The binder, a nanobody, covered a surface formed by the C-terminal helix, a β-strand and neighbouring helical and loop segments of a response regulator transcription factor from Chloroflexota. All structures and binding effects described here were computed predictions, not measurements.

Target sequence: MPATILIVEDHDVVRKSLREWLGAVFPSFDLVEAATGEEAVTLARERPLRAVVMDIGLPQMSGIEATRRIKQAAPATEVVILTIHEGAAYRADATAAGASAYVPKRKMRALLVPTLTALLRTQEESCAAA

Starting nanobody: QVQLQESGGGLVQAGGSLRLSCAASGTIFSINFMGWYRQAPGKEREFVATISRSGFAYYADSVKGRFTISRDNAKNTVYLQMNSLKPEDTAVYYCAVYKTPPRTFIITDEYWGQGTQVTVSS

The two are predicted to dock like this:
Amino acid sequence: MPATILIVEDHDVVRKSLREWLGAVFPSFDLVEAATGEEAVTLARERPLRAVVMDIGLPQMSGIEATRRIKQAAPATEVVILTIHEGAAYRADATAAGASAYVPKRKMRALLVPTLTALLRTQEESCAAA
Amino acid sequence: QVQLQESGGGLVQAGGSLRLSCAASGTIFSINFMGWYRQAPGKEREFVATISRSGFAYYADSVKGRFTISRDNAKNTVYLQMNSLKPEDTAVYYCAVYKTPPRTFIITDEYWGQGTQVTVSS
């Protein structure tokens, strides 16, 4: 069964564009969507997620709080925060919540794919090949 | 503090090639990603290519197949080999580097070079 990447974004057009883009880059992965932090936490509890691309600015539950709950429920799930917020306080909160990465949206074209690629390769034990 | 020095820009006829270099100095041990952006007159700065410390390269669609990014970690230098150049490749090319803490991809700092002009005549 293919591993799953969850995309969490409340804006439908943005979320579908991310799914289309990441689906083209990672065609062996199952891409699923959530529009809220609550839905994302529910999905993480119901099924194994290899990675989550998480916006902070979600309705009701923030992406930081969703990250914290996902990491508590599924510590092996990699969470990549993708957000317009670039302040040190946001990065500190994301780190404390257990995020694996923090990518500003203005840099997503350059950094999101290389970041996900690095995180998805951790199971390969590639560092031991030296 | 990271200092970046680009070189290799210039004037070239369409169909030609150029190789850009960018050497990083200063506090360089936490640099994870190195890359290239470009800005044509009157346009927004746009992504060209990025390479990770491990050597994974990623390209904008407009340059894929024509440009190759590479990196020498011992020299902390990133290169952009630009082949089959077109007039629309004319821009100032900027080197950028991104720091992350160990074992994470939390982008903490970004640094930019001053840019190097590439002009492709028709």

Both chains were numbered sequentially, without antibody-specific numbering. Mutations were always in the binder, and each variant was compared with its parent, the best design up to that point.

The first variant combined Y58L, F105I and E110Q. In CDR2, Y58 had hydrogen-bonded to target W21 and rested on V113 and P114. In CDR3, F105 had paired its backbone with target S100 and Y102 and lain against A101, T115, A118 and L119, while E110 formed salt bridges with target R106 and K107. The variant was far inferior by the score, and no reliable pose emerged. Aromatic surface and charge pairing were removed together, so their costs could not be separated.

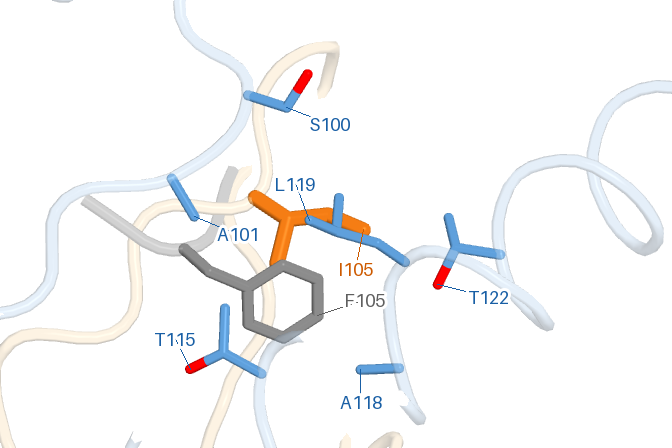
F105I near target A101, T115, A118 and L119, with the old side chain in gray, the new one in orange and target residues in blue. Here and below, any dashes link polar atoms that lie close in one sampled model; the discussion ignores those that don't recur across predictions.

F33Y, F56I and P101L were introduced together. F33 in CDR1 had touched target L111 and P114, F56 in CDR2 had covered target V113, P114 and T117, and P101 in CDR3 had no stable contact. The modelled interface improved, and this variant became the parent. Y33 kept the packing and added a hydrogen bond to target T115, I56 exchanged target V113 for A118, and L101 grazed target T95. The added hydroxyl or the branched side chain's fit to the helix may have outweighed the loss of a hydrogen bond from binder T50 to the target A110 backbone.

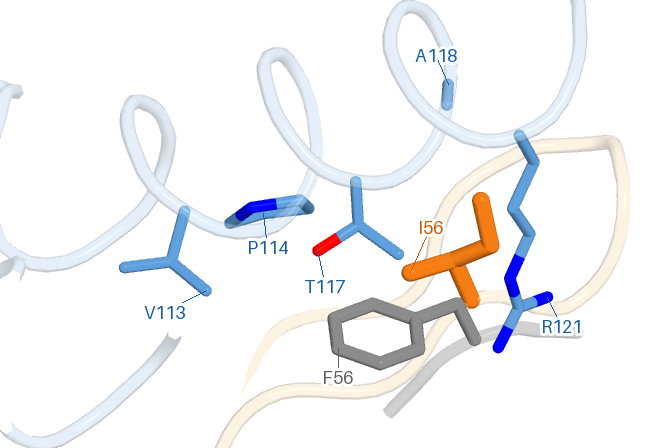
F56I beside target V113, P114, T117 and A118.

I56F and L101A altered the residue lying on target P114, T117 and A118 and the one brushing target T95. The result was inferior by the score. F56 returned to target V113 at the expense of A118, and A101 of the binder made no lasting contact. Since Y33 was still present, isoleucine at 56, leucine at 101 or both appeared to contribute in their own right.

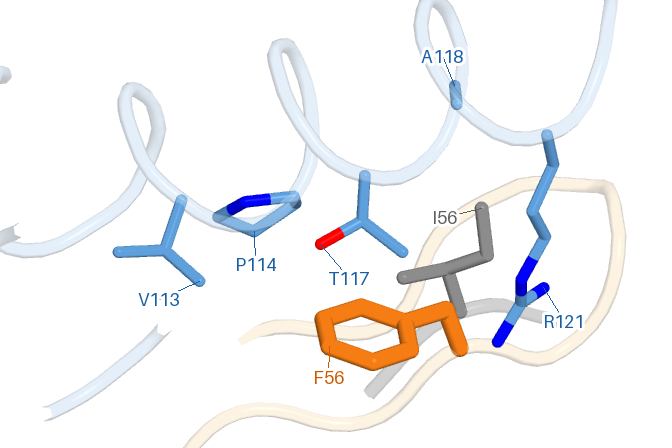
I56F beside target V113, P114, T117 and A118.

S54N changed a CDR2 residue without stable contacts, and Y98E replaced a CDR3 ring resting on target K107 and L111. This pair proved superior by the score and was carried forward. N54 stayed clear of the target, whereas E98 formed a salt bridge with target K107 and still touched L111, plausibly suiting this basic patch better. Y33 also gained a hydrogen bond to the target T115 backbone, although Y58 lost its bond to target W21.

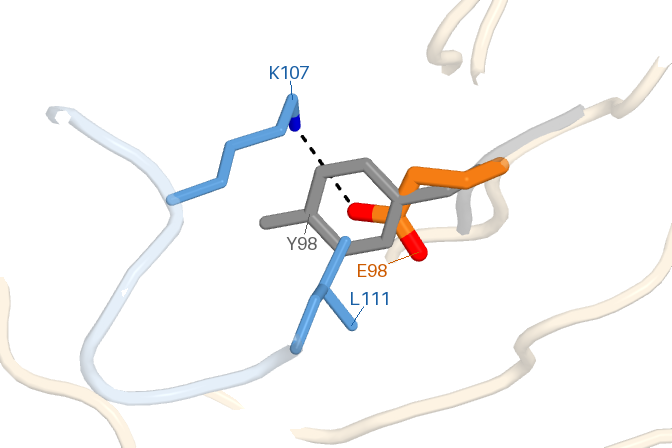
Y98E with target K107 and L111.

Another variant carried Y58F, E98Y and T104G. Y58 had lain on target V113 and P114, E98 had paired with target K107, and T104 had only skimmed target S100. The modelled interface deteriorated sharply. F58 kept its packing and reached target W21, and G104 still skimmed target S100, but the salt bridge and the bond from Y33 to the target T115 backbone disappeared. Those losses, or greater CDR3 flexibility from glycine, may have contributed.

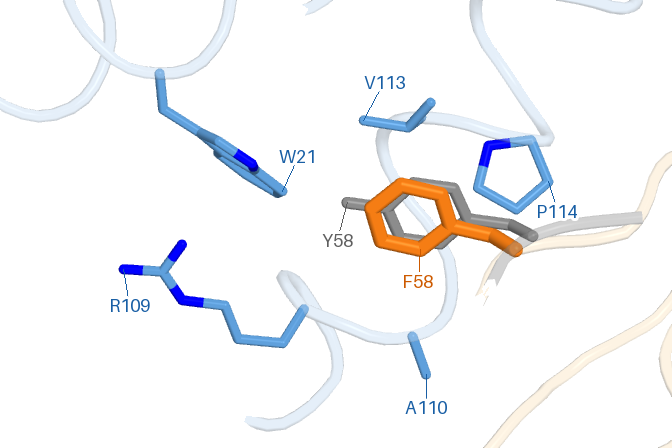
Y58F near target W21, V113 and P114.

Y33N was paired with I106F. Y33 had contacted target L111 and P114 and hydrogen-bonded to T115, and I106 in CDR3 had sat against target R91, A101 and Y102. By the score, the variant was greatly inferior, and it could not be placed with confidence. Asparagine was probably too short to supply both the packing and the hydrogen bonding of tyrosine.

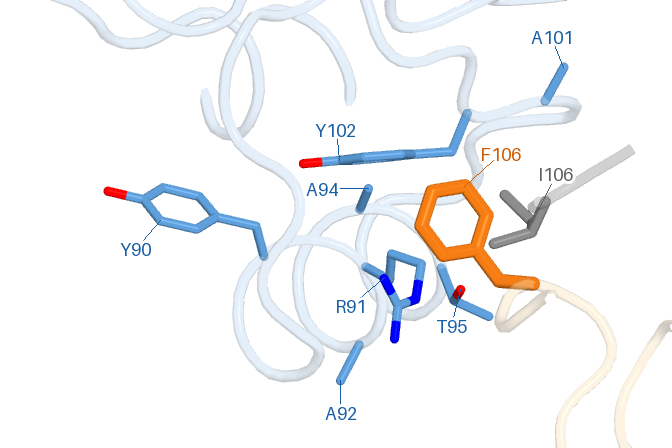
I106F, overlaid on the parent's pose, near target R91, T95, A101 and Y102.

I56K, Y58R and F105L changed the residues covering the target's C-terminal helix from V113 to L119. A large deterioration of the modelled interface followed, leaving no dependable pose. Positive charges on a mostly nonpolar surface near target arginines were a likely liability, as was the loss of the ring at 105.

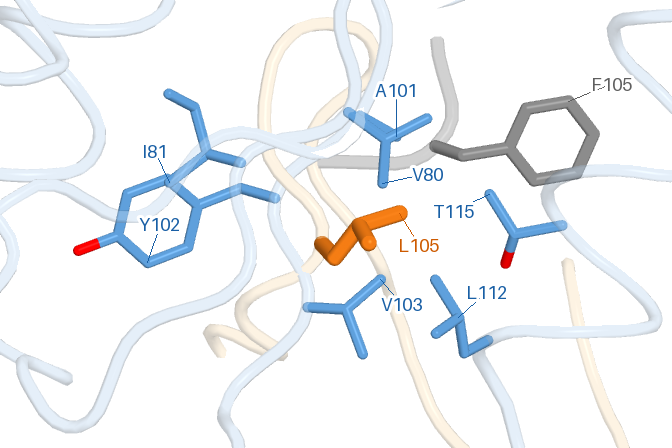
F105L, overlaid on the parent's pose, near target A101, Y102, V103 and T115.

I56Y and I106F put rings in place of the isoleucines touching target P114, T117 and A118 and target R91, A101 and Y102, respectively. This combination was inferior by the score. Y56 hydrogen-bonded to target R121 but left P114, and F106 spread onto target A94, T95, A99 and S100. Meanwhile, F105 lost its backbone bond to target S100, and Y33 its bond to the target T115 backbone. The larger side chains may have gained surface at the cost of backbone alignment.

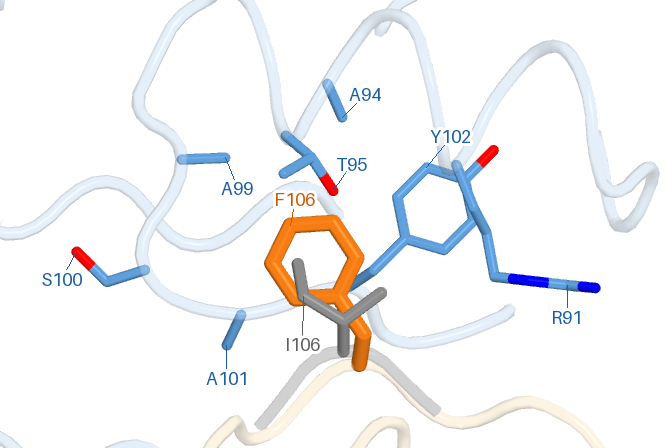
I106F among target R91, A94, T95, A99, S100, A101 and Y102.

Y33N was also combined with I106W, replacing the tyrosine bonded to target T115 and the isoleucine beside target R91, A101 and Y102. The modelled interface deteriorated severely, with no credible pose. Both Y33N variants had lost their pose while I106F without Y33N had kept one, which implicated position 33, though the bulk of tryptophan could have added to the problem.

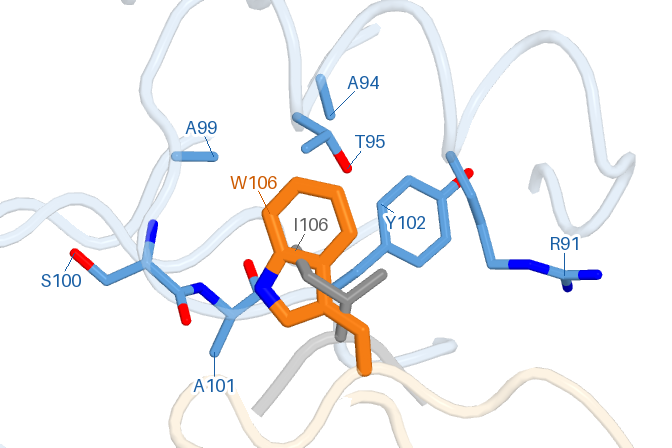
I106W near target R91, T95, A101 and Y102.

I107D and T108W altered adjacent CDR3 positions. I107 had paired its backbone with target Y102 and rested on P104 and L111, while T108 scarcely reached target R91. The variant was far inferior by the score and had no well-defined pose. Burying a carboxylate among nonpolar side chains was probably costly, although the tryptophan was not tested separately.

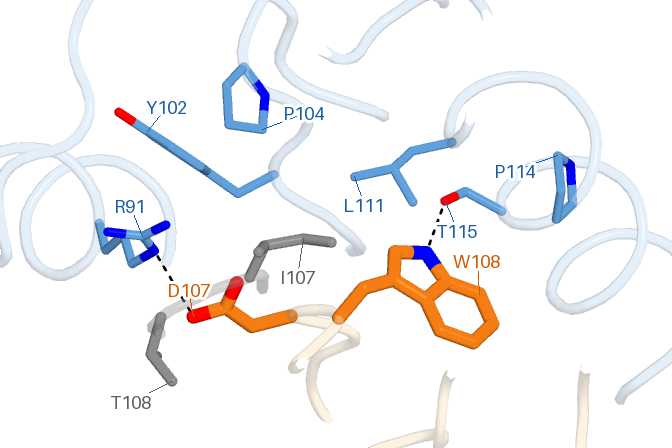
I107D and T108W near target R91, Y102, P104 and L111.

T50I, Y58E and L101N were made together. T50 in CDR2 had lightly touched target A110, L111 and P114, Y58 had covered target V113 and P114, and L101 had grazed target T95. The modelled interface deteriorated markedly, and the binder's placement became uncertain. A glutamate at 58 seemed a poor partner for valine and proline.

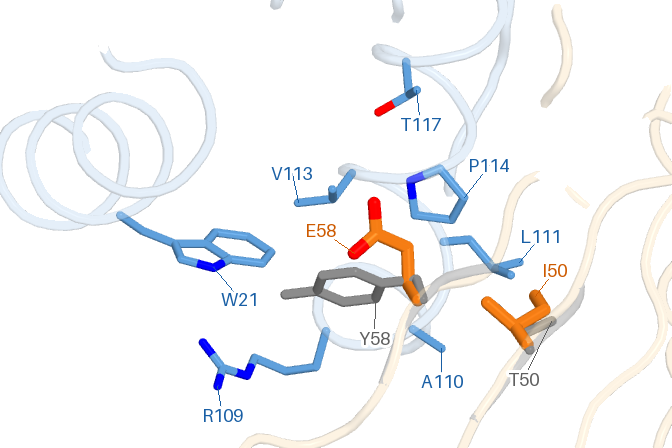
Y58E and T50I, overlaid on the parent's pose, near target W21, A110, V113 and P114.

L101K and E110L replaced the leucine brushing target T95 and the glutamate paired with target R106 and K107. The variant came out much inferior by the score, without a trustworthy pose. Removing an acid and adding a base presumably weakened the charge match to this basic region.

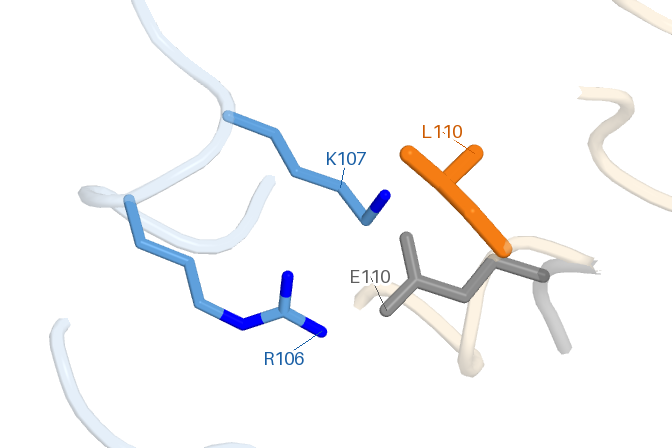
E110L, overlaid on the parent's pose, with target R106 and K107.

I56S and F105I shrank the side chains lying on target P114, T117 and A118 and on target A101, T115, A118 and L119, respectively. The modelled interface deteriorated greatly. S56 only just reached target T117, and I105 kept its backbone bonds but lost target A118. Backbone pairing apparently could not make up for thinner nonpolar coverage of the helix.

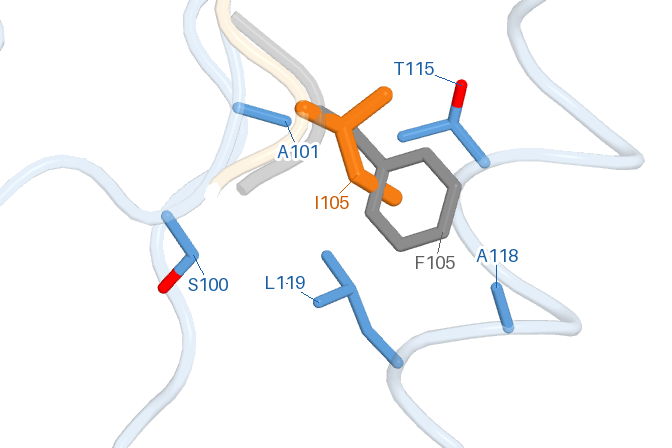
F105I among target S100, A101, T115, A118 and L119.

Y58I and T104L changed the ring on target V113 and P114 and a threonine in marginal contact with target S100. The score placed this variant far below the parent, and no reliable pose was found. Like the other nonaromatic replacements at 58, isoleucine may have lacked the flat face that suits a proline ring.

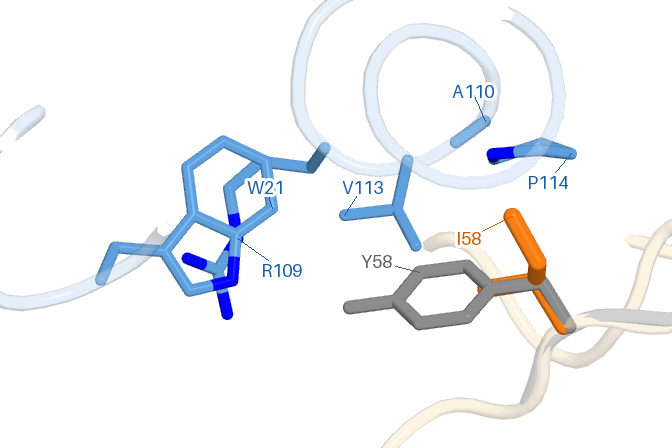
Y58I, overlaid on the parent's pose, near target W21, V113 and P114.

Y33W and E98P replaced the tyrosine bonded to target T115 and the glutamate paired with target K107, both of which touched target L111. The modelled interface deteriorated steeply, and the pose was unresolved. Tryptophan may have crowded the site while lacking the hydroxyl, and proline may have distorted the base of CDR3.

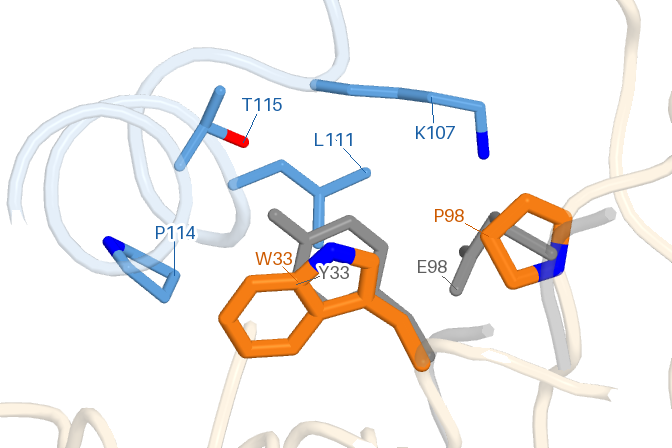
Y33W and E98P, overlaid on the parent's pose, near target K107, L111, P114 and T115.

S30N in CDR1 and S52I in CDR2 changed serines that had no persistent target contact. The variant was superior by the score and became the parent. N30 remained off the target, and I52 lightly touched target P114 and A118. Y58 regained its bond to target W21 and I107 its backbone bond to target R91, while Y33 lost target P114 and the T115 backbone bond, and I107 lost target P104. Added nonpolar surface beside the helix may have helped, but these mixed changes did not clearly explain the gain.

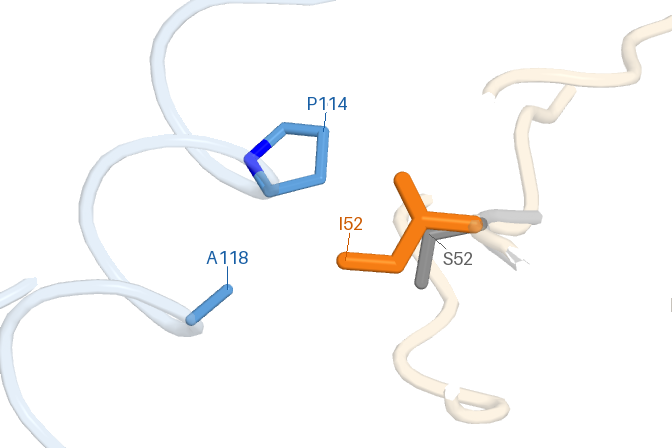
S52I beside target P114 and A118.

E98Q and F105Y modified the acid paired with target K107 and the ring against target A101, T115, A118 and L119. The modelled interface was essentially unchanged in quality, and the parent was kept. Q98 lost target K107 but still touched L111, Y105 preserved the phenylalanine's contacts, and I56 reached target R121. The salt bridge at 98 therefore seemed dispensable here, unless the other changes offset its loss.

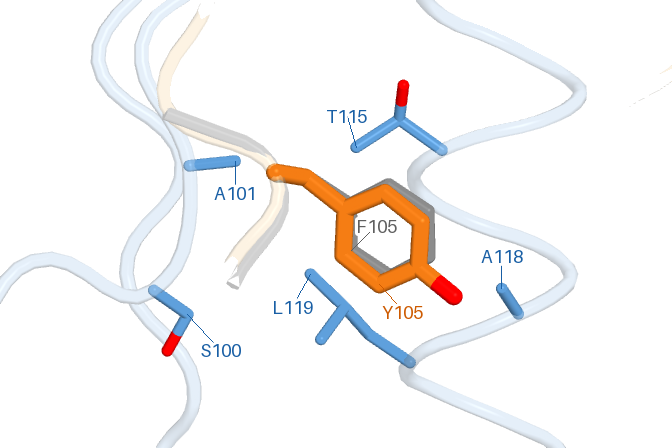
F105Y among target S100, A101, T115, A118 and L119.

The best design carried S30N, F33Y, S52I, S54N, F56I, Y98E and P101L. It was far superior to the start by the score, and its interface was predicted with confidence.

Final nanobody: QVQLQESGGGLVQAGGSLRLSCAASGTIFNINYMGWYRQAPGKEREFVATIIRNGIAYYADSVKGRFTISRDNAKNTVYLQMNSLKPEDTAVYYCAVEKTLPRTFIITDEYWGQGTQVTVSS

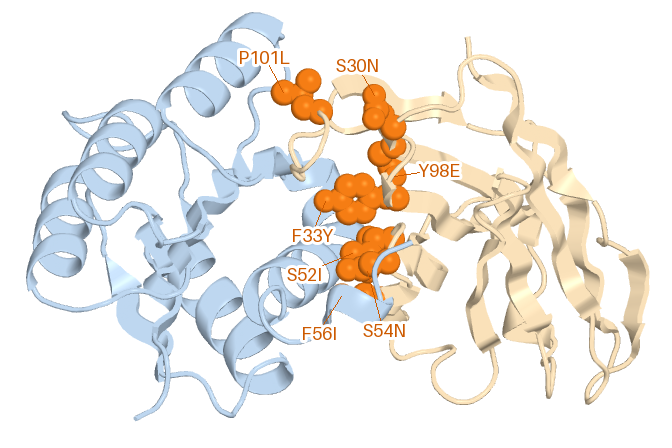
The final complex, with the target in pale blue, the binder in pale orange and side chains that differ from the start as orange spheres.

Overall, the predictions favored CDR3 backbone pairing with target S100 and Y102, supported by an aromatic residue at binder position 105 and isoleucines at 106 and 107. Along the target helix, they favored binder Y33 against L111 and T115, binder Y58 against W21, V113 and P114, and binder I56 against P114, T117 and A118, with framework Y37 and F47 covering target A110. Target R106 and K107 were best matched by glutamate at binder position 110, while 98 accepted glutamate or glutamine. Because mutations were made in groups, these preferences remained inferences. The changes to avoid, on the same evidence, were replacing either tyrosine, removing the ring at 105 or the charge at 110, enlarging 56 or 106 to a ring, and placing charged or small polar side chains on the nonpolar contacts.